# Reading an antibody interface on a Listeria EsaC analog

The starting design is an antibody Fv that meets its target mainly through the third heavy-chain loop, CDR-H3. The target is an EsaC protein analog (Listeria type 3) from Bacillota. Every structure and binding outcome here is a prediction, with no experiment behind it.

Target sequence: MSKLLPIGSVVQLKNGQVKIMIINRYPLYDNKGEIGYLDYSGCVYPFGMTDNQACFFNNEDIEKVWFEGYIDESEEEMQVTIEDELSQIPYPKYSLADL

Starting design: VH: QVQLPESGPRLVKPSETLSLTCSVSGESITAGPNYWTWIRQHPGKGLEWIGNIINFARTNYSPSLKTRLTISIDTSKNQFYLRLNSATAADTAVYYCARSTLTFYGGSIDHFVMGVWGQGTTVTVSS VL: DIVMTQSPLSLPVTPGEPASISCRSSQSLRRGLGVIFLDWYLQKPGQSPQLLIYLASNRFSGVPDRFSGSGSGTYFTLKISRVEAEDVGVYYCMQTLQLPYTFGQGTKVEIK

Folding the sequences together gives this model.
Amino acid sequence: MSKLLPIGSVVQLKNGQVKIMIINRYPLYDNKGEIGYLDYSGCVYPFGMTDNQACFFNNEDIEKVWFEGYIDESEEEMQVTIEDELSQIPYPKYSLADL
Amino acid sequence: QVQLPESGPRLVKPSETLSLTCSVSGESITAGPNYWTWIRQHPGKGLEWIGNIINFARTNYSPSLKTRLTISIDTSKNQFYLRLNSATAADTAVYYCARSTLTFYGGSIDHFVMGVWGQGTTVTVSS
Amino acid sequence: DIVMTQSPLSLPVTPGEPASISCRSSQSLRRGLGVIFLDWYLQKPGQSPQLLIYLASNRFSGVPDRFSGSGSGTYFTLKISRVEAEDVGVYYCMQTLQLPYTFGQGTKVEIK
């Protein structure tokens, strides 16, 4: 049972030059018409979201966590909800190699 | 629309500091994750990457110039700068500034491309 | 430093004919996920350099489809399927795998 990082976490990806802030958990990705999901999507810290800066990745792609985002009761409830719904996702899980 | 005019003295005496300014027009220097890059081209030769700076992050310098080189940014003036101390005749070149813009390739591979260049300014180091 | 070696250094061409420029790196430019960190630039006479191809094979915005790039870990090719008069200038390959970023010596393309 792996716990996802909270939104607002700032990470370094193994093959990246920039810091990424996590904004979504289990985002859907349209890979040439084939929908799948990954653990996260994020934007470049500290610039935020722009049209060409969304980045998709999994836990295994993270080299370092610079900052873990804010955690309160609502985040703890969200983690339970995500875990309960994970087995019901009707799409395949993608790795970066699949893209 | 984005333009990157270079400016500074065209003649520099040996041992003095070579100082250049790149003015960014058409967008804010803080608008996105760009590396602001200096490239030079010696007379009759090819291109040489000098270094770059990203706002709120690190500078990167060519190892051959690192001990003499400073690249800095002034966000209030929308400019970035090249300073090269202890100039010699070997520093005579056309100097370009460029904007290296981030793209994500294949979902997560960040890559910076120099899609916008200044017109270049010739600097001669001579007594 | 990664040394980039271009061939030929001078390439006389006739408009309408194909042209091919080679670039070789002193070490592989391939990183994880099979991506190749090589870009191609053109410097037309009296102008600043302009980006043509990034990551070995991707055309930059506004670049005509007569330009194509290919390569493997240490050997890369830029092809022009039908040379036009406006294609004259000096072509540079550049590695962006590791600092310091380095260019090839350039290939001067000119009309015969």

Binder residues carry H: for the heavy chain or L: for the light chain, and unprefixed residues belong to the target. Numbering runs sequentially along each chain and follows no antibody scheme.

In CDR-H3, H:F104 rests against I20, V44, Q53, A54 and C55, while H:G107 forms a backbone-to-backbone hydrogen bond with the strand residue F56. H:D110 and H:F112 meet the loop running from G16 to V18. H:S108 and L:L33 lean on the helix residue L96. On another flank, H:P33 contacts V44 and F47, and H:F56 contacts P46.

Each variant is built on the running best and compared with it.

## Along the G16 to V18 loop

What happens with D to S at position H:110? The aspartate lies against G16, Q17 and V18 and hydrogen-bonds to the backbone of Q17 and V18. Computed binding goes down, and the variant has no reliable pose. Serine is polar, but it may be too short to reach that backbone.

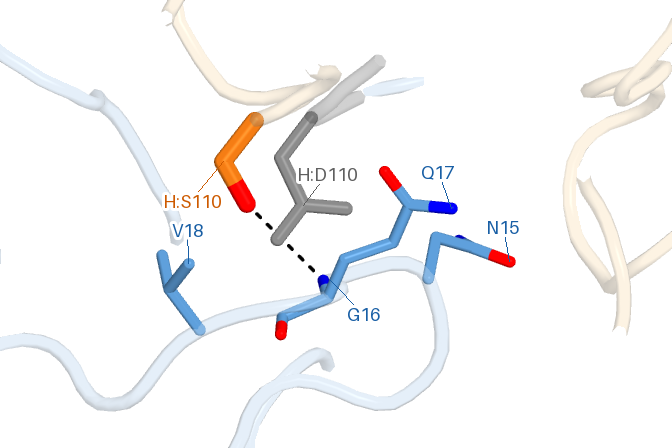
D to S at H:110 beside target G16, Q17 and V18, with the old side chain gray, the new one orange and target residues blue. Throughout, dashed lines are the polar contacts of just the one model drawn; some don't hold up in repeat predictions, and the text doesn't count them.

What if the same swap comes with Y to H at position L:101, in CDR-L3, where the tyrosine only grazes Q17? Again computed binding falls, with no trustworthy placement. The histidine does not make up for the serine, and its own effect stays unknown.

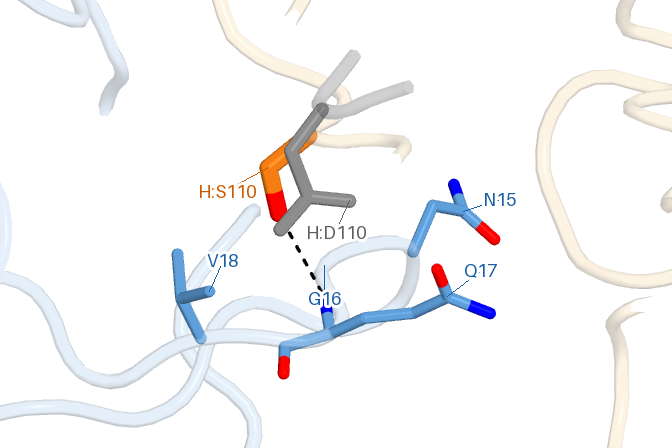
D to S at H:110, shown with target N15 through V18.

How about D to I at position H:110, together with Y to D at position H:35? Besides the aspartate's hydrogen bonds, this involves a CDR-H1 tyrosine that brushes Q17. The pair lowers computed binding and leaves the pose uncertain. Isoleucine's side chain cannot hydrogen-bond, which is a plausible cause, although the other swap may contribute.

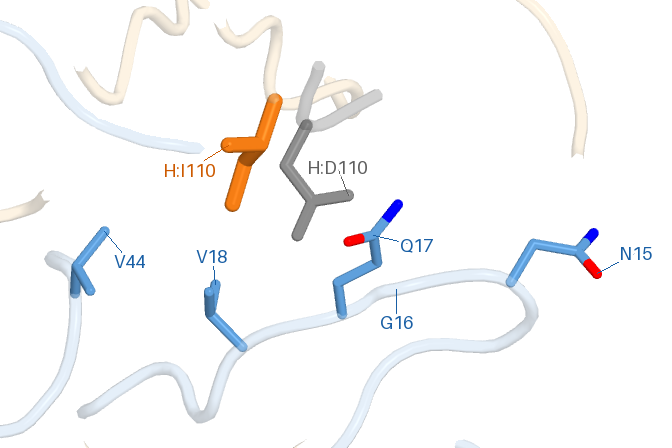
D to I at H:110, near target N15 through V18 and V44.

Now take D to S at position H:110 with L to W at position L:33, the CDR-L1 leucine resting on L96. Which way does it go? Computed binding goes down, and no dependable pose emerges. Serine already does this alone, so the tryptophan cannot be judged. The starting design remains the running best.

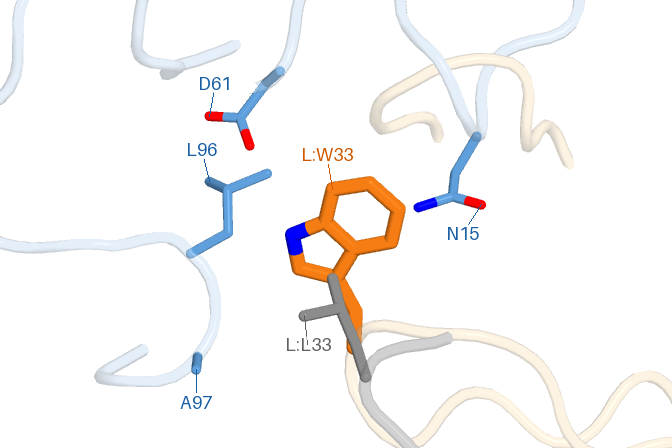
L to W at L:33 near target L96 and A97, with the variant overlaid on the earlier design's pose.

## Within CDR-H3

What does G to K at position H:106 do, where the glycine makes only faint contact with L99? Computed binding goes up sharply, and this variant becomes the running best. The lysine settles against L99, and the backbone of H:L102 gains a hydrogen bond to Q53, while H:F112 loses its packing on Q17. Lysine's long hydrocarbon stem probably gives the leucine a surface that glycine cannot offer, and the loop may seat better as a result.

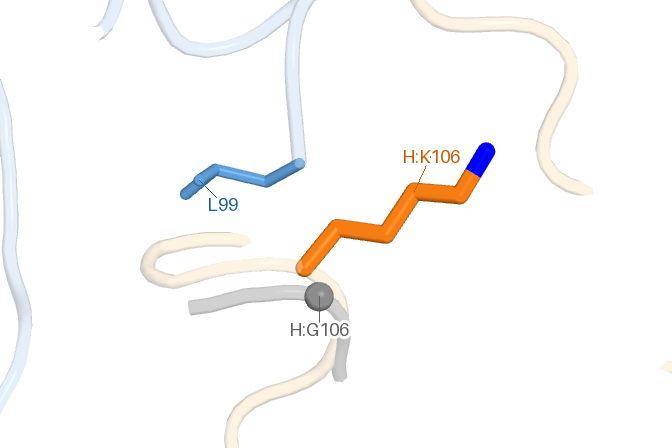
G to K at H:106, next to target L99.

Next come T to I at position H:103 and D to Q at position H:110. The threonine has no lasting target contact, and the aspartate bonds to the backbone of Q17 and V18. How does the pair fare? It raises computed binding, and both swaps join H:K106 in the running best.

The glutamine keeps those hydrogen bonds and the contact with G16, while the isoleucine just reaches Q53. The backbone of H:F104 now bonds to Q53, and H:F112 trades V18 for Q17. Neither swap can take sole credit. Still, aspartate and glutamine both offer a hydrogen-bonding group farther out than serine's, and isoleucine offers none. This suggests that H:110 needs polarity and reach more than negative charge.

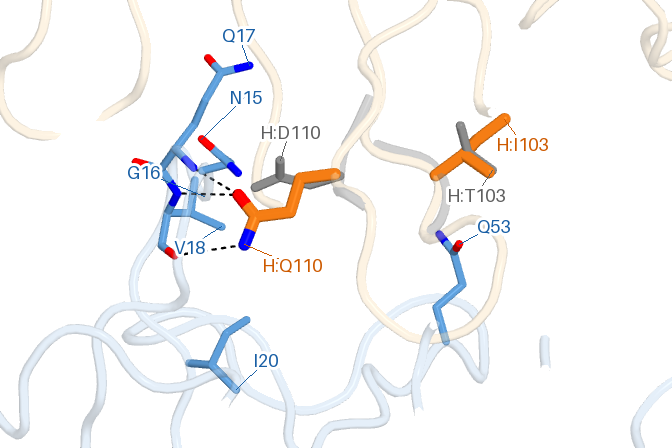
D to Q at H:110 and T to I at H:103, with target G16, Q17, V18, I20 and Q53.

## The neighboring loops

H:Y35 skims Q17, and H:I54 in CDR-H2 skims V18. What follows from Y to L at position H:35 with I to V at position H:54? Computed binding drops. Neither smaller side chain keeps a steady hold on the target. These light contacts may matter, or the original residues may brace the binder's loops.

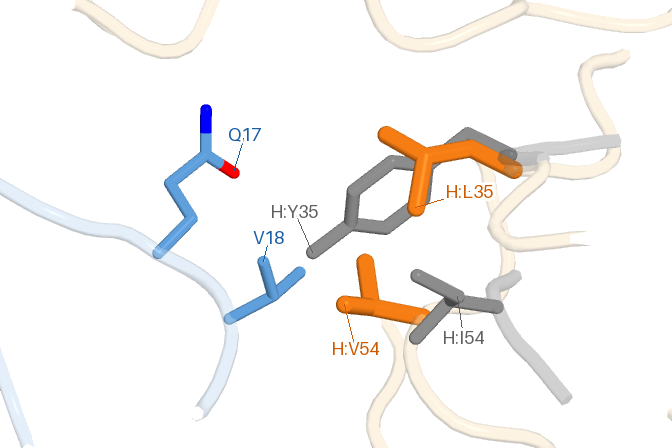
Y to L at H:35 and I to V at H:54, near target Q17 and V18.

What about N to H at position H:60 with L to N at position L:33? The CDR-H2 asparagine has no regular target contact, whereas the leucine now lies against both L96 and A97. Computed binding stays about level, so the running best stands. Neither new residue engages the target steadily, but the backbone of H:G107 gains a hydrogen bond to Y29. Either the leucine's packing is dispensable or other changes offset its loss.

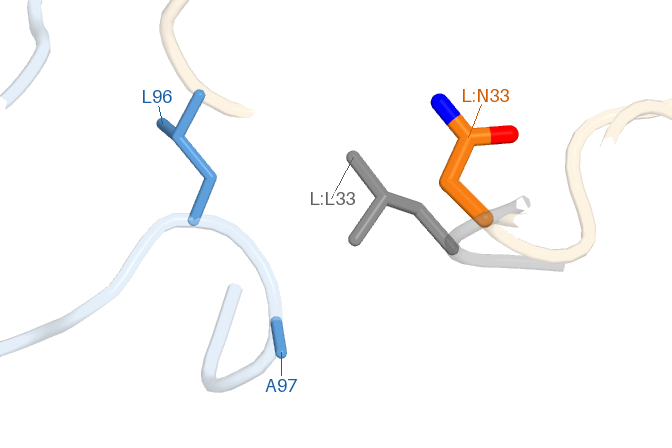
L to N at L:33, beside target L96 and A97.

## Around H:F104 and H:F112

Consider T to V at position H:30 with F to Y at position H:104. The CDR-H1 threonine grazes F47, and the phenylalanine sits among I20, V44, Q53, A54 and C55, its backbone bonded to Q53. What is the result? Computed binding goes down steeply.

The valine grazes F47 as before. The tyrosine keeps its packing on Q53, A54 and C55 but loses I20, V44 and the backbone bond. H:L102 also loses its bond to Q53, and H:F56 leaves P46 and F47, although H:F112 regains V18. The likeliest explanation is that the added hydroxyl fits poorly by the nonpolar I20 and V44 and displaces the ring, but the valine is not ruled out.

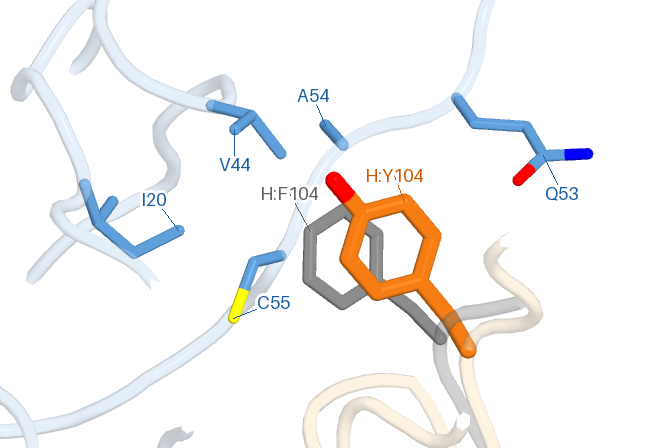
F to Y at H:104, among target I20, V44, Q53, A54 and C55.

How does the design take R to L at position H:58 with F to L at position H:112? The CDR-H2 arginine lightly touches Q17, and the phenylalanine lies against it. There is a large fall in computed binding, and the complex cannot be placed with confidence. Removing both a long polar side chain and an aromatic face may leave Q17 poorly supported, but without a pose this remains a guess.

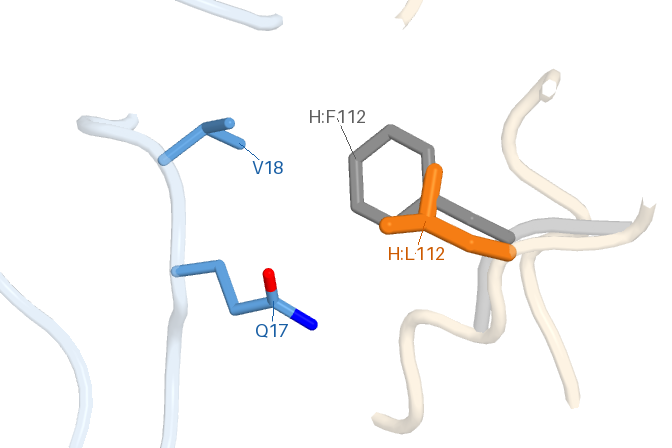
F to L at H:112 near target Q17 and V18, with the variant superimposed on the earlier design's pose.

## Beside the F56 strand and the L96 helix

What comes of G to Y at position H:107, the glycine whose backbone pairs with F56? Computed binding goes down by a wide margin. The tyrosine keeps that bond and adds packing on Y29, F56, L96 and L99, yet H:L102 and H:F104 both lose their backbone bonds to Q53. The ring probably finds room by shifting the loop, so new contacts come at the expense of the existing fit.

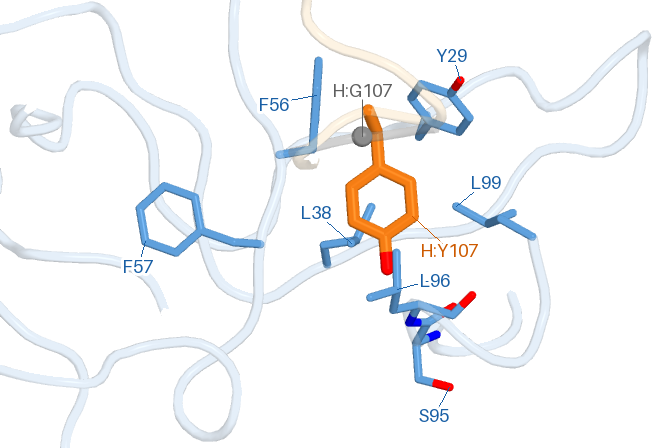
G to Y at H:107, with target Y29, F56, L96 and L99 among its surroundings.

One residue along, the serine rests on L96. What does S to F at position H:108 bring? Computed binding declines. The phenylalanine contacts L96 and L99, and the backbone of H:K106 gains a bond to Y29, while L:L33 loses A97. Crowding near the helix is possible, though the contacts alone do not explain the decline.

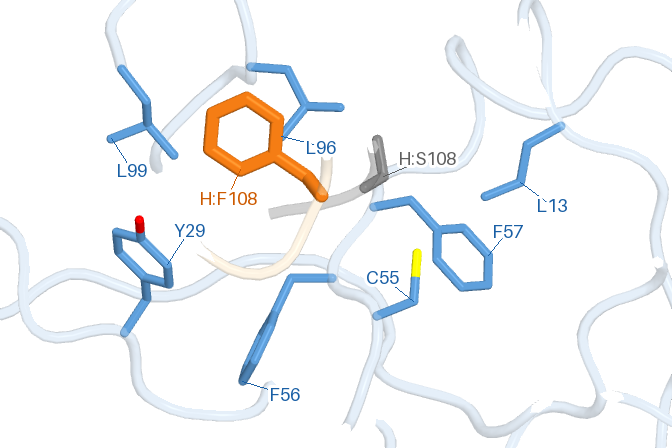
S to F at H:108, near target Y29, F56, L96 and L99.

And S to A at position H:108, paired with N to L at position H:55? The serine touches L96, and the CDR-H2 asparagine lies against F47. Up goes computed binding, and both swaps enter the running best. The alanine keeps the L96 contact, while the leucine only brushes F47. No added contact accounts for the gain, and neither swap is tested alone. Taken with the phenylalanine result, it suggests that a small nonpolar side chain suits H:108.

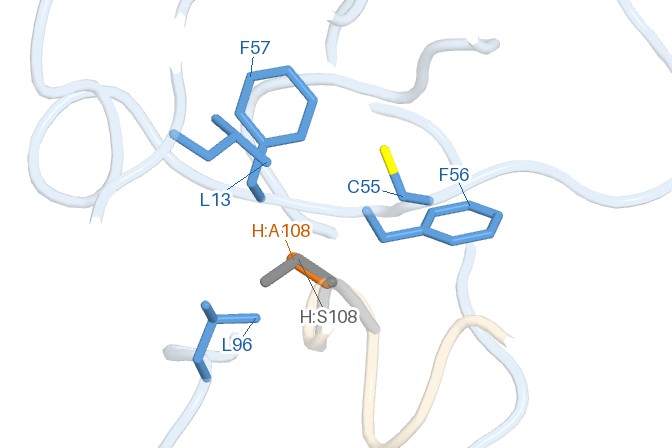
S to A at H:108, with target L13, C55, F56, F57 and L96.

## The rim of the interface

In CDR-H1, H:T30 grazes F47, and H:A31 grazes F47 and T50. What happens with T to S at position H:30 and A to S at position H:31? Computed binding hardly moves, and the swaps are not kept. The serines make the same faint contacts, as might be expected of modest changes at an edge.

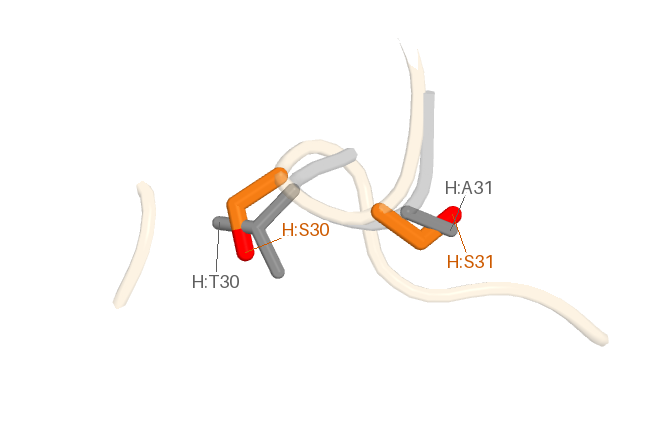
T to S at H:30 and A to S at H:31, with no target residue near enough to be drawn.

What of T to P at position H:59, in CDR-H2, with L to Y at position L:99, in CDR-L3? Neither original residue holds a steady target contact. The variant leaves computed binding about where it was and is set aside. The proline stays clear of the target, while the tyrosine hydrogen-bonds to Q17. A bond at the rim may add little because it merely replaces one with water.

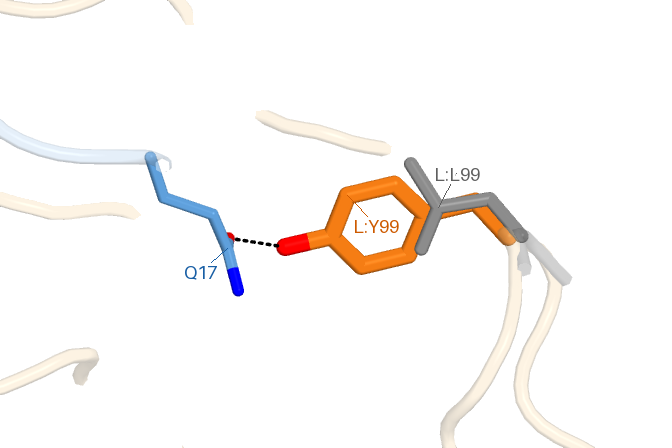
L to Y at L:99, beside target Q17.

## The assembled interface

The overall best carries five heavy-chain swaps: N to L at position H:55, T to I at H:103, G to K at H:106, S to A at H:108 and D to Q at H:110. Its computed binding is far above that of the start, and its interface is predicted with confidence. In this model H:Y35 also hydrogen-bonds to Q17, and L:R31 rests on N15.

Final design: VH: QVQLPESGPRLVKPSETLSLTCSVSGESITAGPNYWTWIRQHPGKGLEWIGNIILFARTNYSPSLKTRLTISIDTSKNQFYLRLNSATAADTAVYYCARSTLIFYKGAIQHFVMGVWGQGTTVTVSS VL: DIVMTQSPLSLPVTPGEPASISCRSSQSLRRGLGVIFLDWYLQKPGQSPQLLIYLASNRFSGVPDRFSGSGSGTYFTLKISRVEAEDVGVYYCMQTLQLPYTFGQGTKVEIK

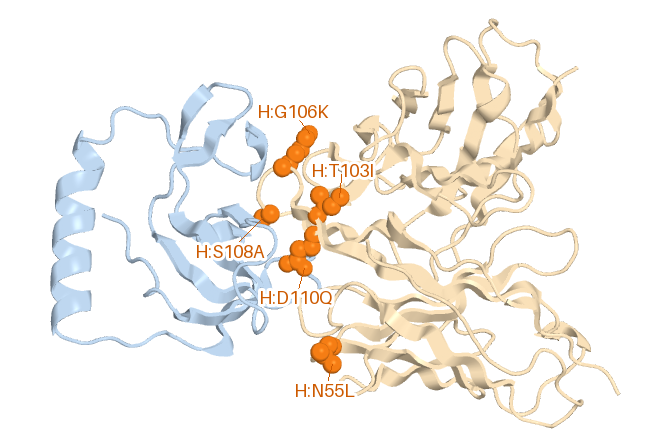
The whole final complex, with the target pale blue, the binder pale orange and side chains that differ from the start as orange spheres.

The predictions favor a CDR-H3 that combines nonpolar packing with backbone hydrogen bonds to Q53 and F56. They favor phenylalanine at H:104 against I20 and V44, lysine at H:106 along L99, glycine at H:107, and a small residue such as alanine at H:108 beside L96. At H:110 they favor a polar side chain that reaches the backbone of Q17 and V18, as glutamine and aspartate do. Around this core, the preferred model keeps H:P33 and H:F56 against the F47 loop, and H:Y35 and H:F112 beside Q17.

They argue against serine at H:110 and bulky rings at H:107 or H:108. On the weaker evidence of paired swaps, they also discourage isoleucine at H:110, tyrosine at H:104, and trimming the side chains around Q17 and V18. The rim looks more tolerant, and extra contacts appear worthwhile only when CDR-H3 keeps its fit.